How can a nanobody grip a site where greasy side chains sit among charged groups and backbone atoms that need hydrogen-bond partners? That is the problem posed by a surface, built mostly from strands, on an AraC family transcriptional regulator from Streptomycetaceae. Every verdict on binding here is a prediction from scoring a modelled interface, so neither structures nor outcomes are measured.

The target sequence: MDHSSLQELLTPVTARTDPTAYDVRVAVIPTGQRPEPDDWHDAQWVTVGGLPYASLLVGPGSAVQVSRGPYRTWVEITAPPEKPVIASPTFHVT

The starting nanobody: QLQLVESGGGLVQPGGSLRLSCEASGFTFSDDDMYWYRQAPGKQRELVAFIREDGSTNYADSVKGRFTISRDNAKNTVYLQMNSLRPEDTAIYYCVTLKLSDSAYTLYWGKGTPVTVSS

Computed backbone of the complex, before any changes:
Amino acid sequence: MDHSSLQELLTPVTARTDPTAYDVRVAVIPTGQRPEPDDWHDAQWVTVGGLPYASLLVGPGSAVQVSRGPYRTWVEITAPPEKPVIASPTFHVT
Amino acid sequence: QLQLVESGGGLVQPGGSLRLSCEASGFTFSDDDMYWYRQAPGKQRELVAFIREDGSTNYADSVKGRFTISRDNAKNTVYLQMNSLRPEDTAIYYCVTLKLSDSAYTLYWGKGTPVTVSS
Repeated sequence: MDHSSLQELLTPVTARTDPTAYDVRVAVIPTGQRPEPDDWHDAQWVTVGGLPYASLLVGPGSAVQVSRGPYRTWVEITAPPEKPVIASPTFHVT
Repeated sequence: QLQLVESGGGLVQPGGSLRLSCEASGFTFSDDDMYWYRQAPGKQRELVAFIREDGSTNYADSVKGRFTISRDNAKNTVYLQMNSLRPEDTAIYYCVTLKLSDSAYTLYWGKGTPVTVSS
């Protein structure tokens, strides 16, 4: 993933029920750290190839900029009474 | 660098036809699924159709029977044949691909080509 490009960063969400009925937020966090309250951004659902992804716009001019290094995405789904949080595998911003 | 360049949009009357093209570069086109999305003013982006690397296709219910997606791997090009156009098809149409690199999923969008269906 290139740090200087404006891109949609997608995190796949696998669930037994369709997660797209629920509000979703995403945080992009350096590996080894955890999300803080100000790191969460409202995200959107995108269906690609029939699968749901949490989508966040990342890069210059967006609310989320990244430097080079290892990162994870964290996805928070508001599905009352639950609020599950999922982390992606590490990826590298280059 | 990955690039997606759409063309073929324009103004057309209801019931008319347009053929959109998307030329891809900077990746191995034949290995990837290709998508058409559209976004009308004030609306969320909507999946229109996609074609997998093996040539299998899928369509949104709103366009089934009217639109046909196809690909030409020799030309690194995906097409959207749009027939029986309606005013509600008015939108900017985007060519899109999903890339997985180093455990990151990124969605790459072309610049878009505007389509207006109006009498």

Numbering is sequential along each chain, with no antibody scheme. At the start, Tyr105 and Leu107 in the binder's CDR3 loop pair their backbones with target Leu10 and Glu8, while binder Leu98 rests against target Leu10, Val48 and Tyr53. Binder Tyr35, Tyr37 and Phe50 line the target from Val46 to Gly49.

What happens when the binder's CDR3 takes two mutations, serine 103 to arginine and leucine 107 to lysine? Predicted affinity decreases, and the start remains the baseline. Ser103 only grazes the target, whereas Leu107 lies against target Glu8, Leu10 and Val48. A charge may be unwelcome in that largely nonpolar spot, but the variant cannot be placed reliably enough to tell.

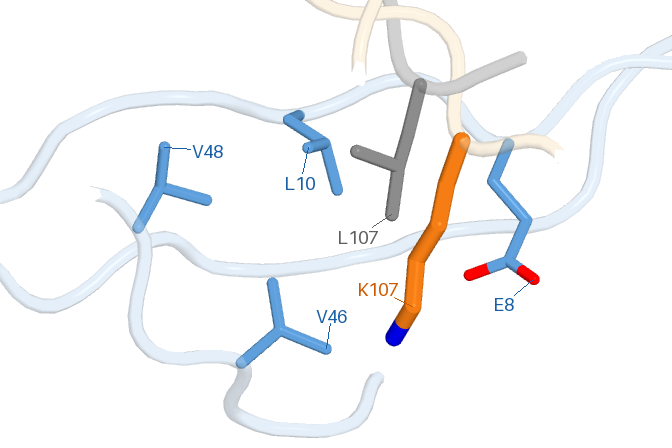
Binder leucine 107 (gray) to lysine (orange), with target Glu8, Leu10, Val46 and Val48 in blue. These views use one predicted model apiece and draw its polar contacts as dashes; only those that persist from model to model count as bonds in the text.

How does the loop fare with leucine 98 to phenylalanine and serine 101 to glutamate? The modelled interface improves, and both mutations enter the baseline. Phe98 meets the same target residues as leucine, Leu10, Val48 and Tyr53, perhaps covering them more fully. Position 101, previously without a stable partner, brushes target Met1. Binder Ser103 settles against target Phe91, while binder Asp102 loses a hydrogen bond to target His92. Neither mutation can claim the gain alone.

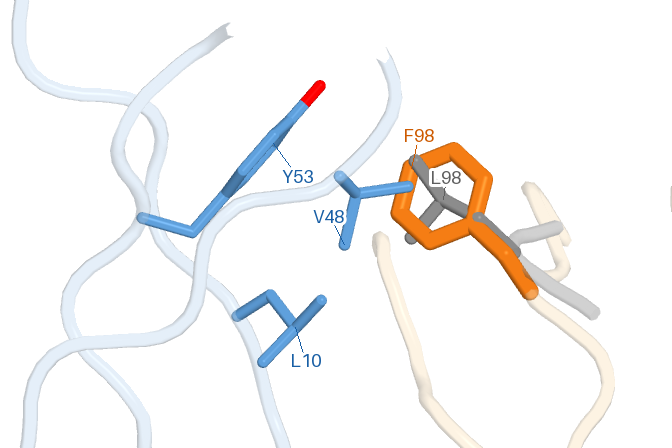
Binder leucine 98 to phenylalanine, beside target Leu10, Val48 and Tyr53.

What of threonine 106 to tyrosine with leucine 107 to glutamine? This pair is predicted to be severely damaging and is dropped. In the baseline, Thr106 touches target Met1, Gln7 and Leu9, and Leu107 touches target Glu8, Leu10 and Val46. The variant has no dependable pose, so crowding by the ring and burial of a polar amide are only possible explanations.

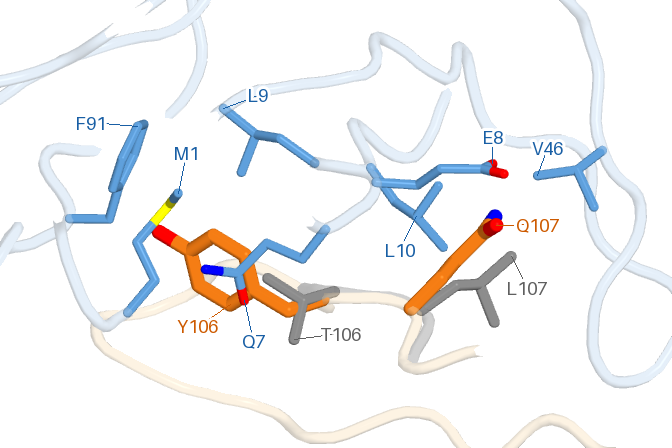
Binder threonine 106 to tyrosine and leucine 107 to glutamine, overlaid on the baseline pose near target Met1, Gln7, Glu8, Leu9 and Leu10.

And threonine 106 to leucine, alone? Predicted affinity increases, and Leu106 is carried forward. Its target neighbours are still Met1, Gln7 and Leu9. Two of these are hydrophobic, so a longer hydrocarbon side chain probably suits them better than a short one bearing a hydroxyl.

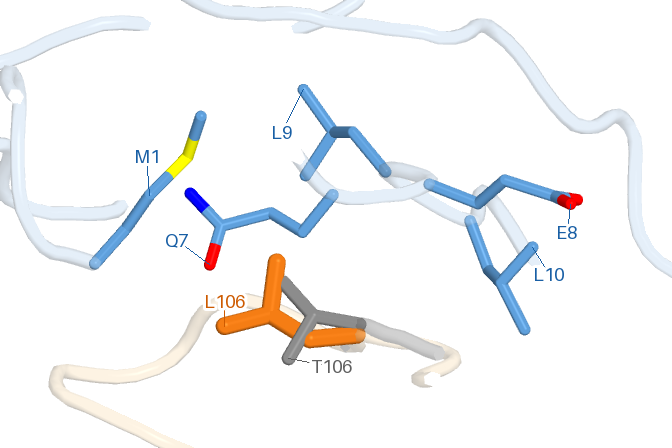
Binder threonine 106 to leucine, with target Met1, Gln7 and Leu9.

What follows from phenylalanine 98 to methionine together with serine 103 to glycine? The variant is superior by the score and becomes the baseline. Met98 keeps target Leu10, Val48 and Tyr53, while Gly103 nearly lets go of target Phe91. Binder Phe50 gains contact with target Gly49, but binder Tyr105, Tyr108 and Trp109 each lose some packing. The contacts do not explain the gain, which may come from a more adaptable side chain at 98 or a freer backbone at 103.

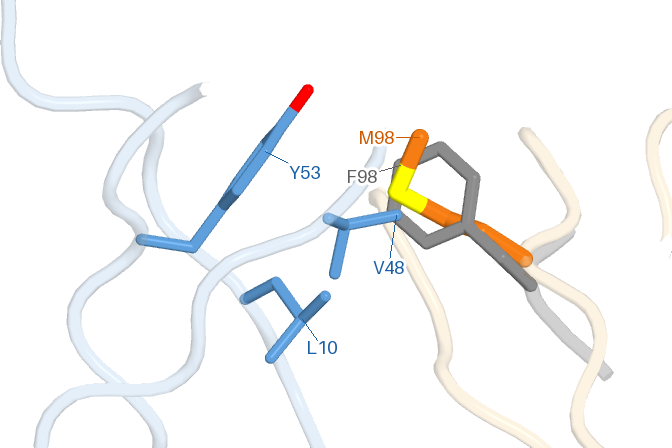
Binder phenylalanine 98 to methionine, among target Leu10, Val48 and Tyr53.

How about tyrosine 35 to leucine in CDR1, with glycine 103 to arginine? The modelled interface deteriorates sharply, so the baseline stands. Tyr35 spans target Val48 and Gly49, but leucine reaches only Val48. Arg103 leans on target Phe91, and binder Arg52 gains a hydrogen bond to the backbone of target Gly49. Losing the ring or the glycine apparently outweighs such additions.

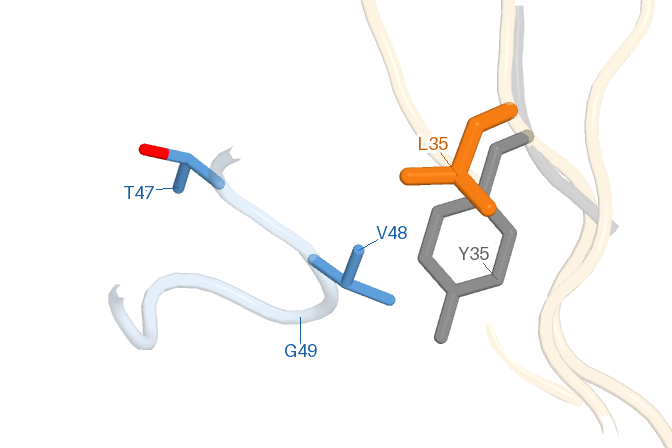
Binder tyrosine 35 to leucine, next to target Thr47, Val48 and Gly49.

What if a round combines methionine 98 to aspartate with leucine 107 to tryptophan? Predicted affinity decreases greatly, and neither is kept. Both original side chains touch the hydrophobic patch around target Leu10. No trustworthy placement emerges for the variant, but stripping water from a carboxylate is costly, and the broad indole may not fit.

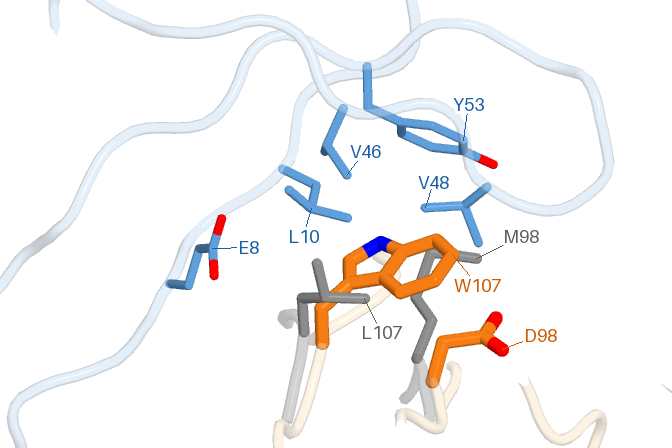
Binder methionine 98 to aspartate and leucine 107 to tryptophan, overlaid on the baseline pose with target Glu8, Leu10, Val46, Val48 and Tyr53.

Where do phenylalanine 50 to leucine, in CDR2, and leucine 107 to isoleucine leave the design? They are predicted to be tolerated, with no clear gain, and the baseline is unchanged. Position 50 loses its hold on target Gly49. Ile107 gives up target Val46 but retains the backbone bond to Glu8 and the packing against Glu8 and Leu10, which may be the contacts that matter more.

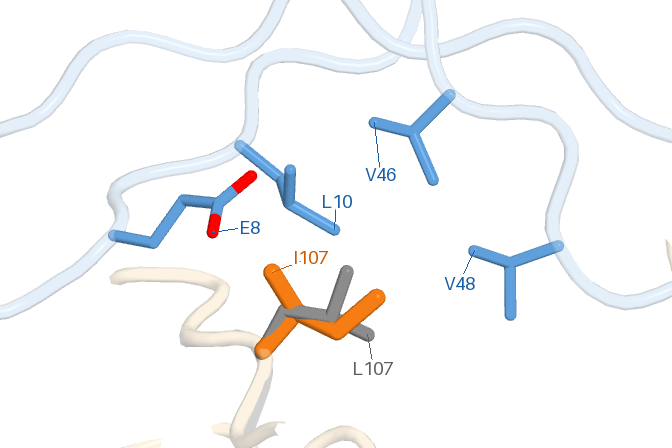
Binder leucine 107 to isoleucine, with target Glu8, Leu10, Val46 and Val48.

What comes of phenylalanine 50 to isoleucine plus tyrosine 105 to tryptophan? The combination is expected to hurt and is set aside. Ile50 only skims target Gly49, while Trp105 preserves tyrosine's backbone bond to target Leu10 and its contact with Leu10 and Pro12. Since the previous round loses Gly49 at no net cost, suspicion falls on tryptophan, though isoleucine is not cleared.

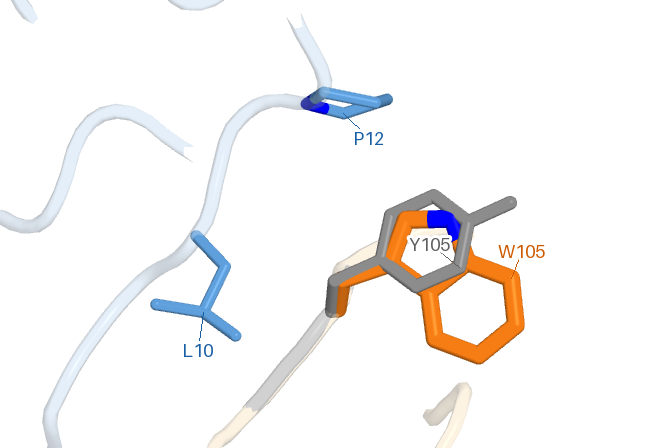
Binder tyrosine 105 to tryptophan, beside target Leu10 and Pro12.

How do glutamate 101 to aspartate and leucine 107 to phenylalanine compare with the baseline? They are inferior by the score and are not retained. Asp101 still hydrogen-bonds to the backbone of target Met1, but the backbone-to-backbone pairing that Glu101 makes in the baseline is gone. Phe107 keeps leucine's contacts and adds target Val48. Either the altered bond or an awkward fit of the ring could be responsible.

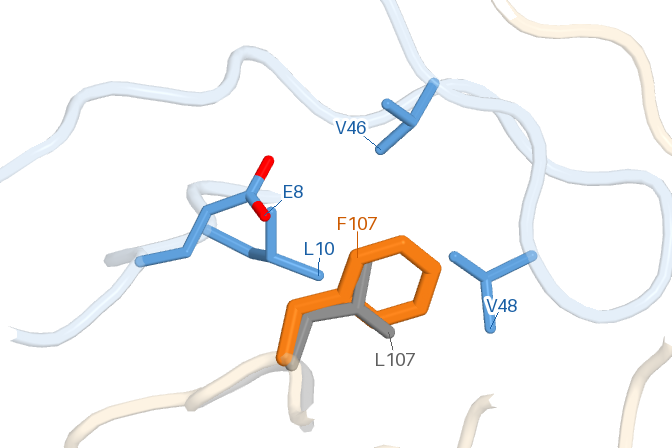
Binder leucine 107 to phenylalanine, near target Glu8, Leu10, Val46 and Val48.

What does the single mutation alanine 104 to valine do? Predicted affinity decreases, so alanine stays. Valine keeps target Phe91 but trades Met1 for Leu9. Nearby, binder Asp102 loses its hydrogen bond to target Met1 and its packing against His92, suggesting that the branched side chain displaces this part of CDR3.

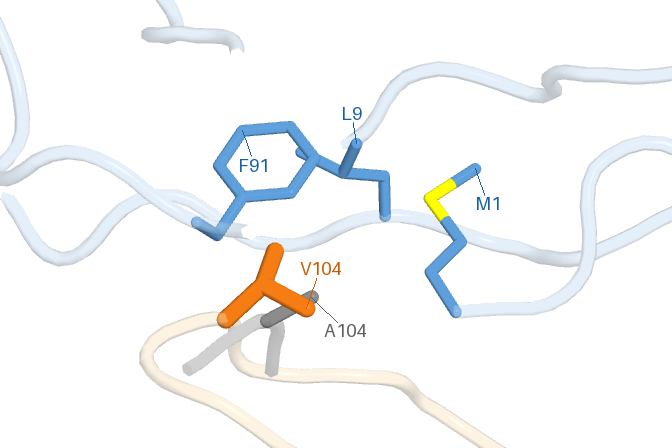
Binder alanine 104 to valine, among target Met1, Leu9 and Phe91.

And methionine 98 to tryptophan with aspartate 102 to tyrosine? The result is far inferior by the score and is discarded. Trp98 holds only target Val48, losing Leu10 and Tyr53, perhaps because it is too large to seat there. Tyr102 keeps the backbone pairing with target His92, but shifts its packing from His92 to Thr94 and loses the bond to Met1. Both mutations may contribute.

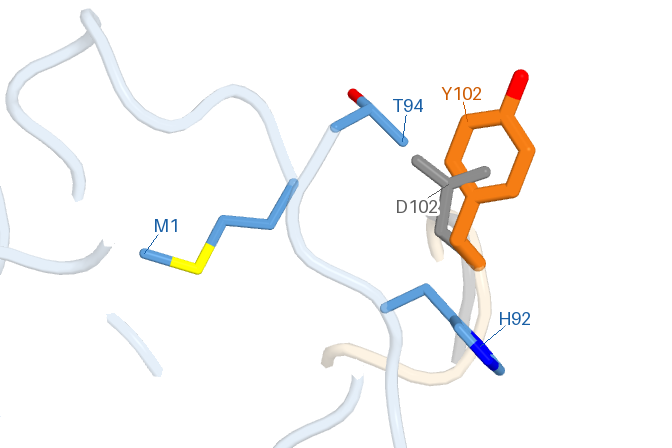
Binder aspartate 102 to tyrosine, with target Met1, His92 and Thr94.

What is the effect of glycine 103 to glutamate and leucine 107 to glycine? They are expected to hurt badly, leaving the baseline in place. Glu103 gains packing against target Phe91. Gly107 still bonds to the backbone of target Glu8, but has no side chain to cover Glu8, Leu10 and Val46. Backbone pairing alone seems insufficient, although the glutamate may share the blame.

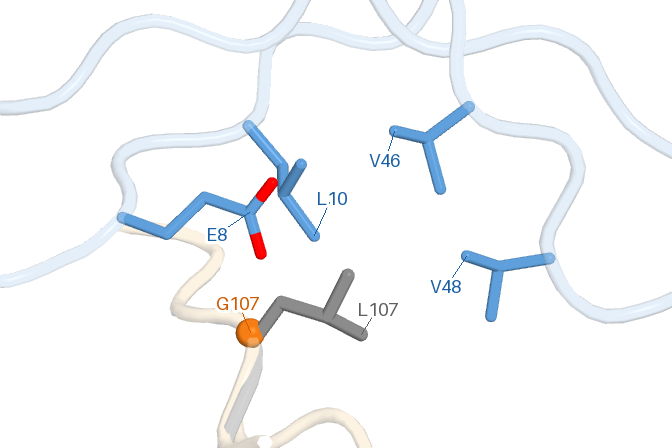
Binder leucine 107 to glycine, with target Glu8, Leu10, Val46 and Val48.

How does the binder respond to leucine 107 to tyrosine and tyrosine 108 to phenylalanine? The modelled interface deteriorates, and both are left behind. Tyr107 adds contact with target Val48 and a hydrogen bond to the backbone of target Thr47. Phe108, lacking a hydroxyl, loses the bond to target Gln7. That loss, or the extra bulk at 107, may outweigh the new contacts.

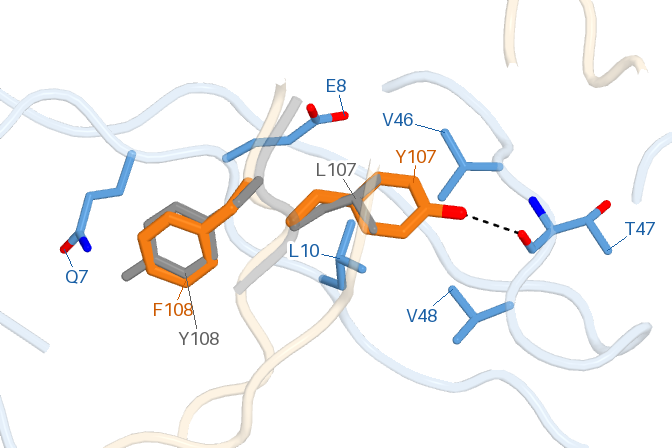
Binder leucine 107 to tyrosine and tyrosine 108 to phenylalanine, near target Gln7, Glu8, Leu10, Thr47 and Val48.

What about aspartate 102 to alanine by itself? Predicted affinity is essentially unchanged, and the baseline keeps aspartate. Alanine sheds the bond to target Met1 and the packing against His92, yet preserves the backbone pairing with His92. The carboxylate therefore appears to contribute little.

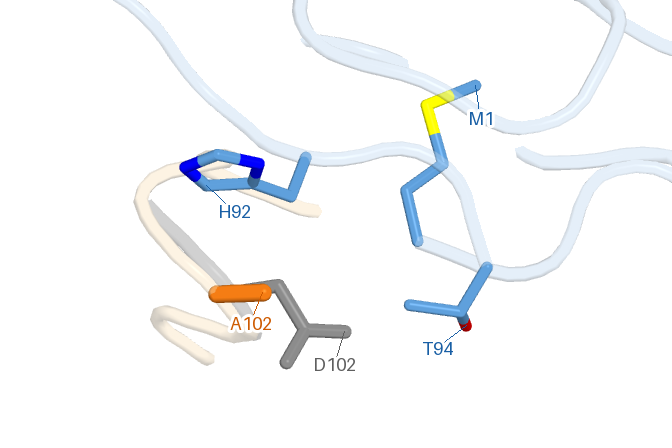
Binder aspartate 102 to alanine, beside target Met1, His92 and Thr94.

What results from phenylalanine 50 to lysine with glycine 103 to phenylalanine? The pair is predicted to be highly damaging and is not adopted. In the baseline, Phe50 rests on target Gly49 and Gly103 grazes target Phe91. The variant's position on the target is uncertain, so harm from charge at 50 cannot be separated from harm from bulk at 103.

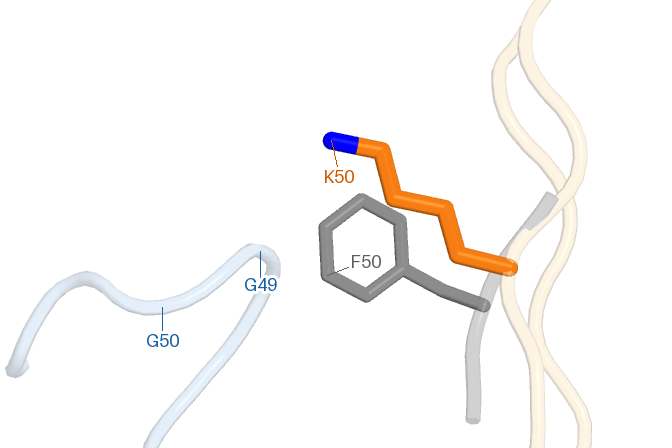
Binder phenylalanine 50 to lysine, with target Gly49 and Gly50.

The best design overall is the baseline set in the fifth round, carrying leucine 98 to methionine, serine 101 to glutamate, serine 103 to glycine and threonine 106 to leucine. It is far superior to the start by the score, and its interface is predicted with moderate confidence.

Its sequence: QLQLVESGGGLVQPGGSLRLSCEASGFTFSDDDMYWYRQAPGKQRELVAFIREDGSTNYADSVKGRFTISRDNAKNTVYLQMNSLRPEDTAIYYCVTMKLEDGAYLLYWGKGTPVTVSS

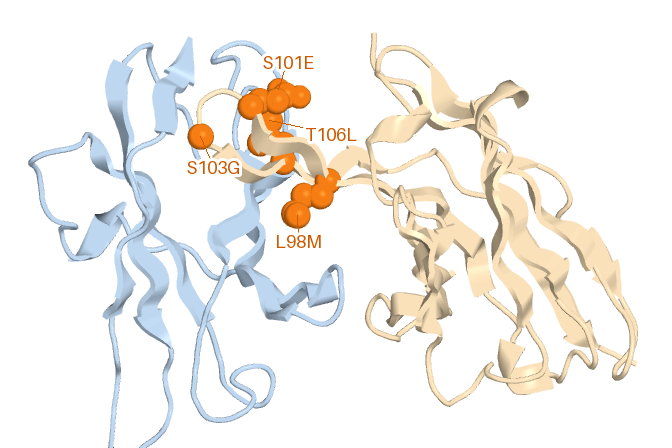
The whole final complex, with the target pale blue, the binder pale orange and the side chains that differ from the start as orange spheres.

For this target, the predictions favor a CDR3 whose backbone at 101, 102, 105 and 107 pairs with target Met1, His92, Leu10 and Glu8, respectively, supported by hydrophobic side chains of moderate size. Single mutations give the firmest lessons: leucine over threonine at 106, alanine over valine at 104, and either aspartate or alanine at 102. Paired mutations suggest methionine or phenylalanine at 98, glycine at 103, leucine or isoleucine at 107, and keeping the tyrosines at 35, 105 and 108. The binder's framework completes the modelled site, with Tyr37 on target Val46 and Thr47, and with Arg45 forming a salt bridge and Trp109 a hydrogen bond to target Glu8.

The predictions disfavor designs with aspartate or tryptophan at 98, large side chains at 103, or a polar, aromatic or absent side chain at 107, though each of these is seen only alongside another mutation. Added contacts often accompany a poorer outcome, so suitable shape and chemistry appear to matter more than touching more of the target.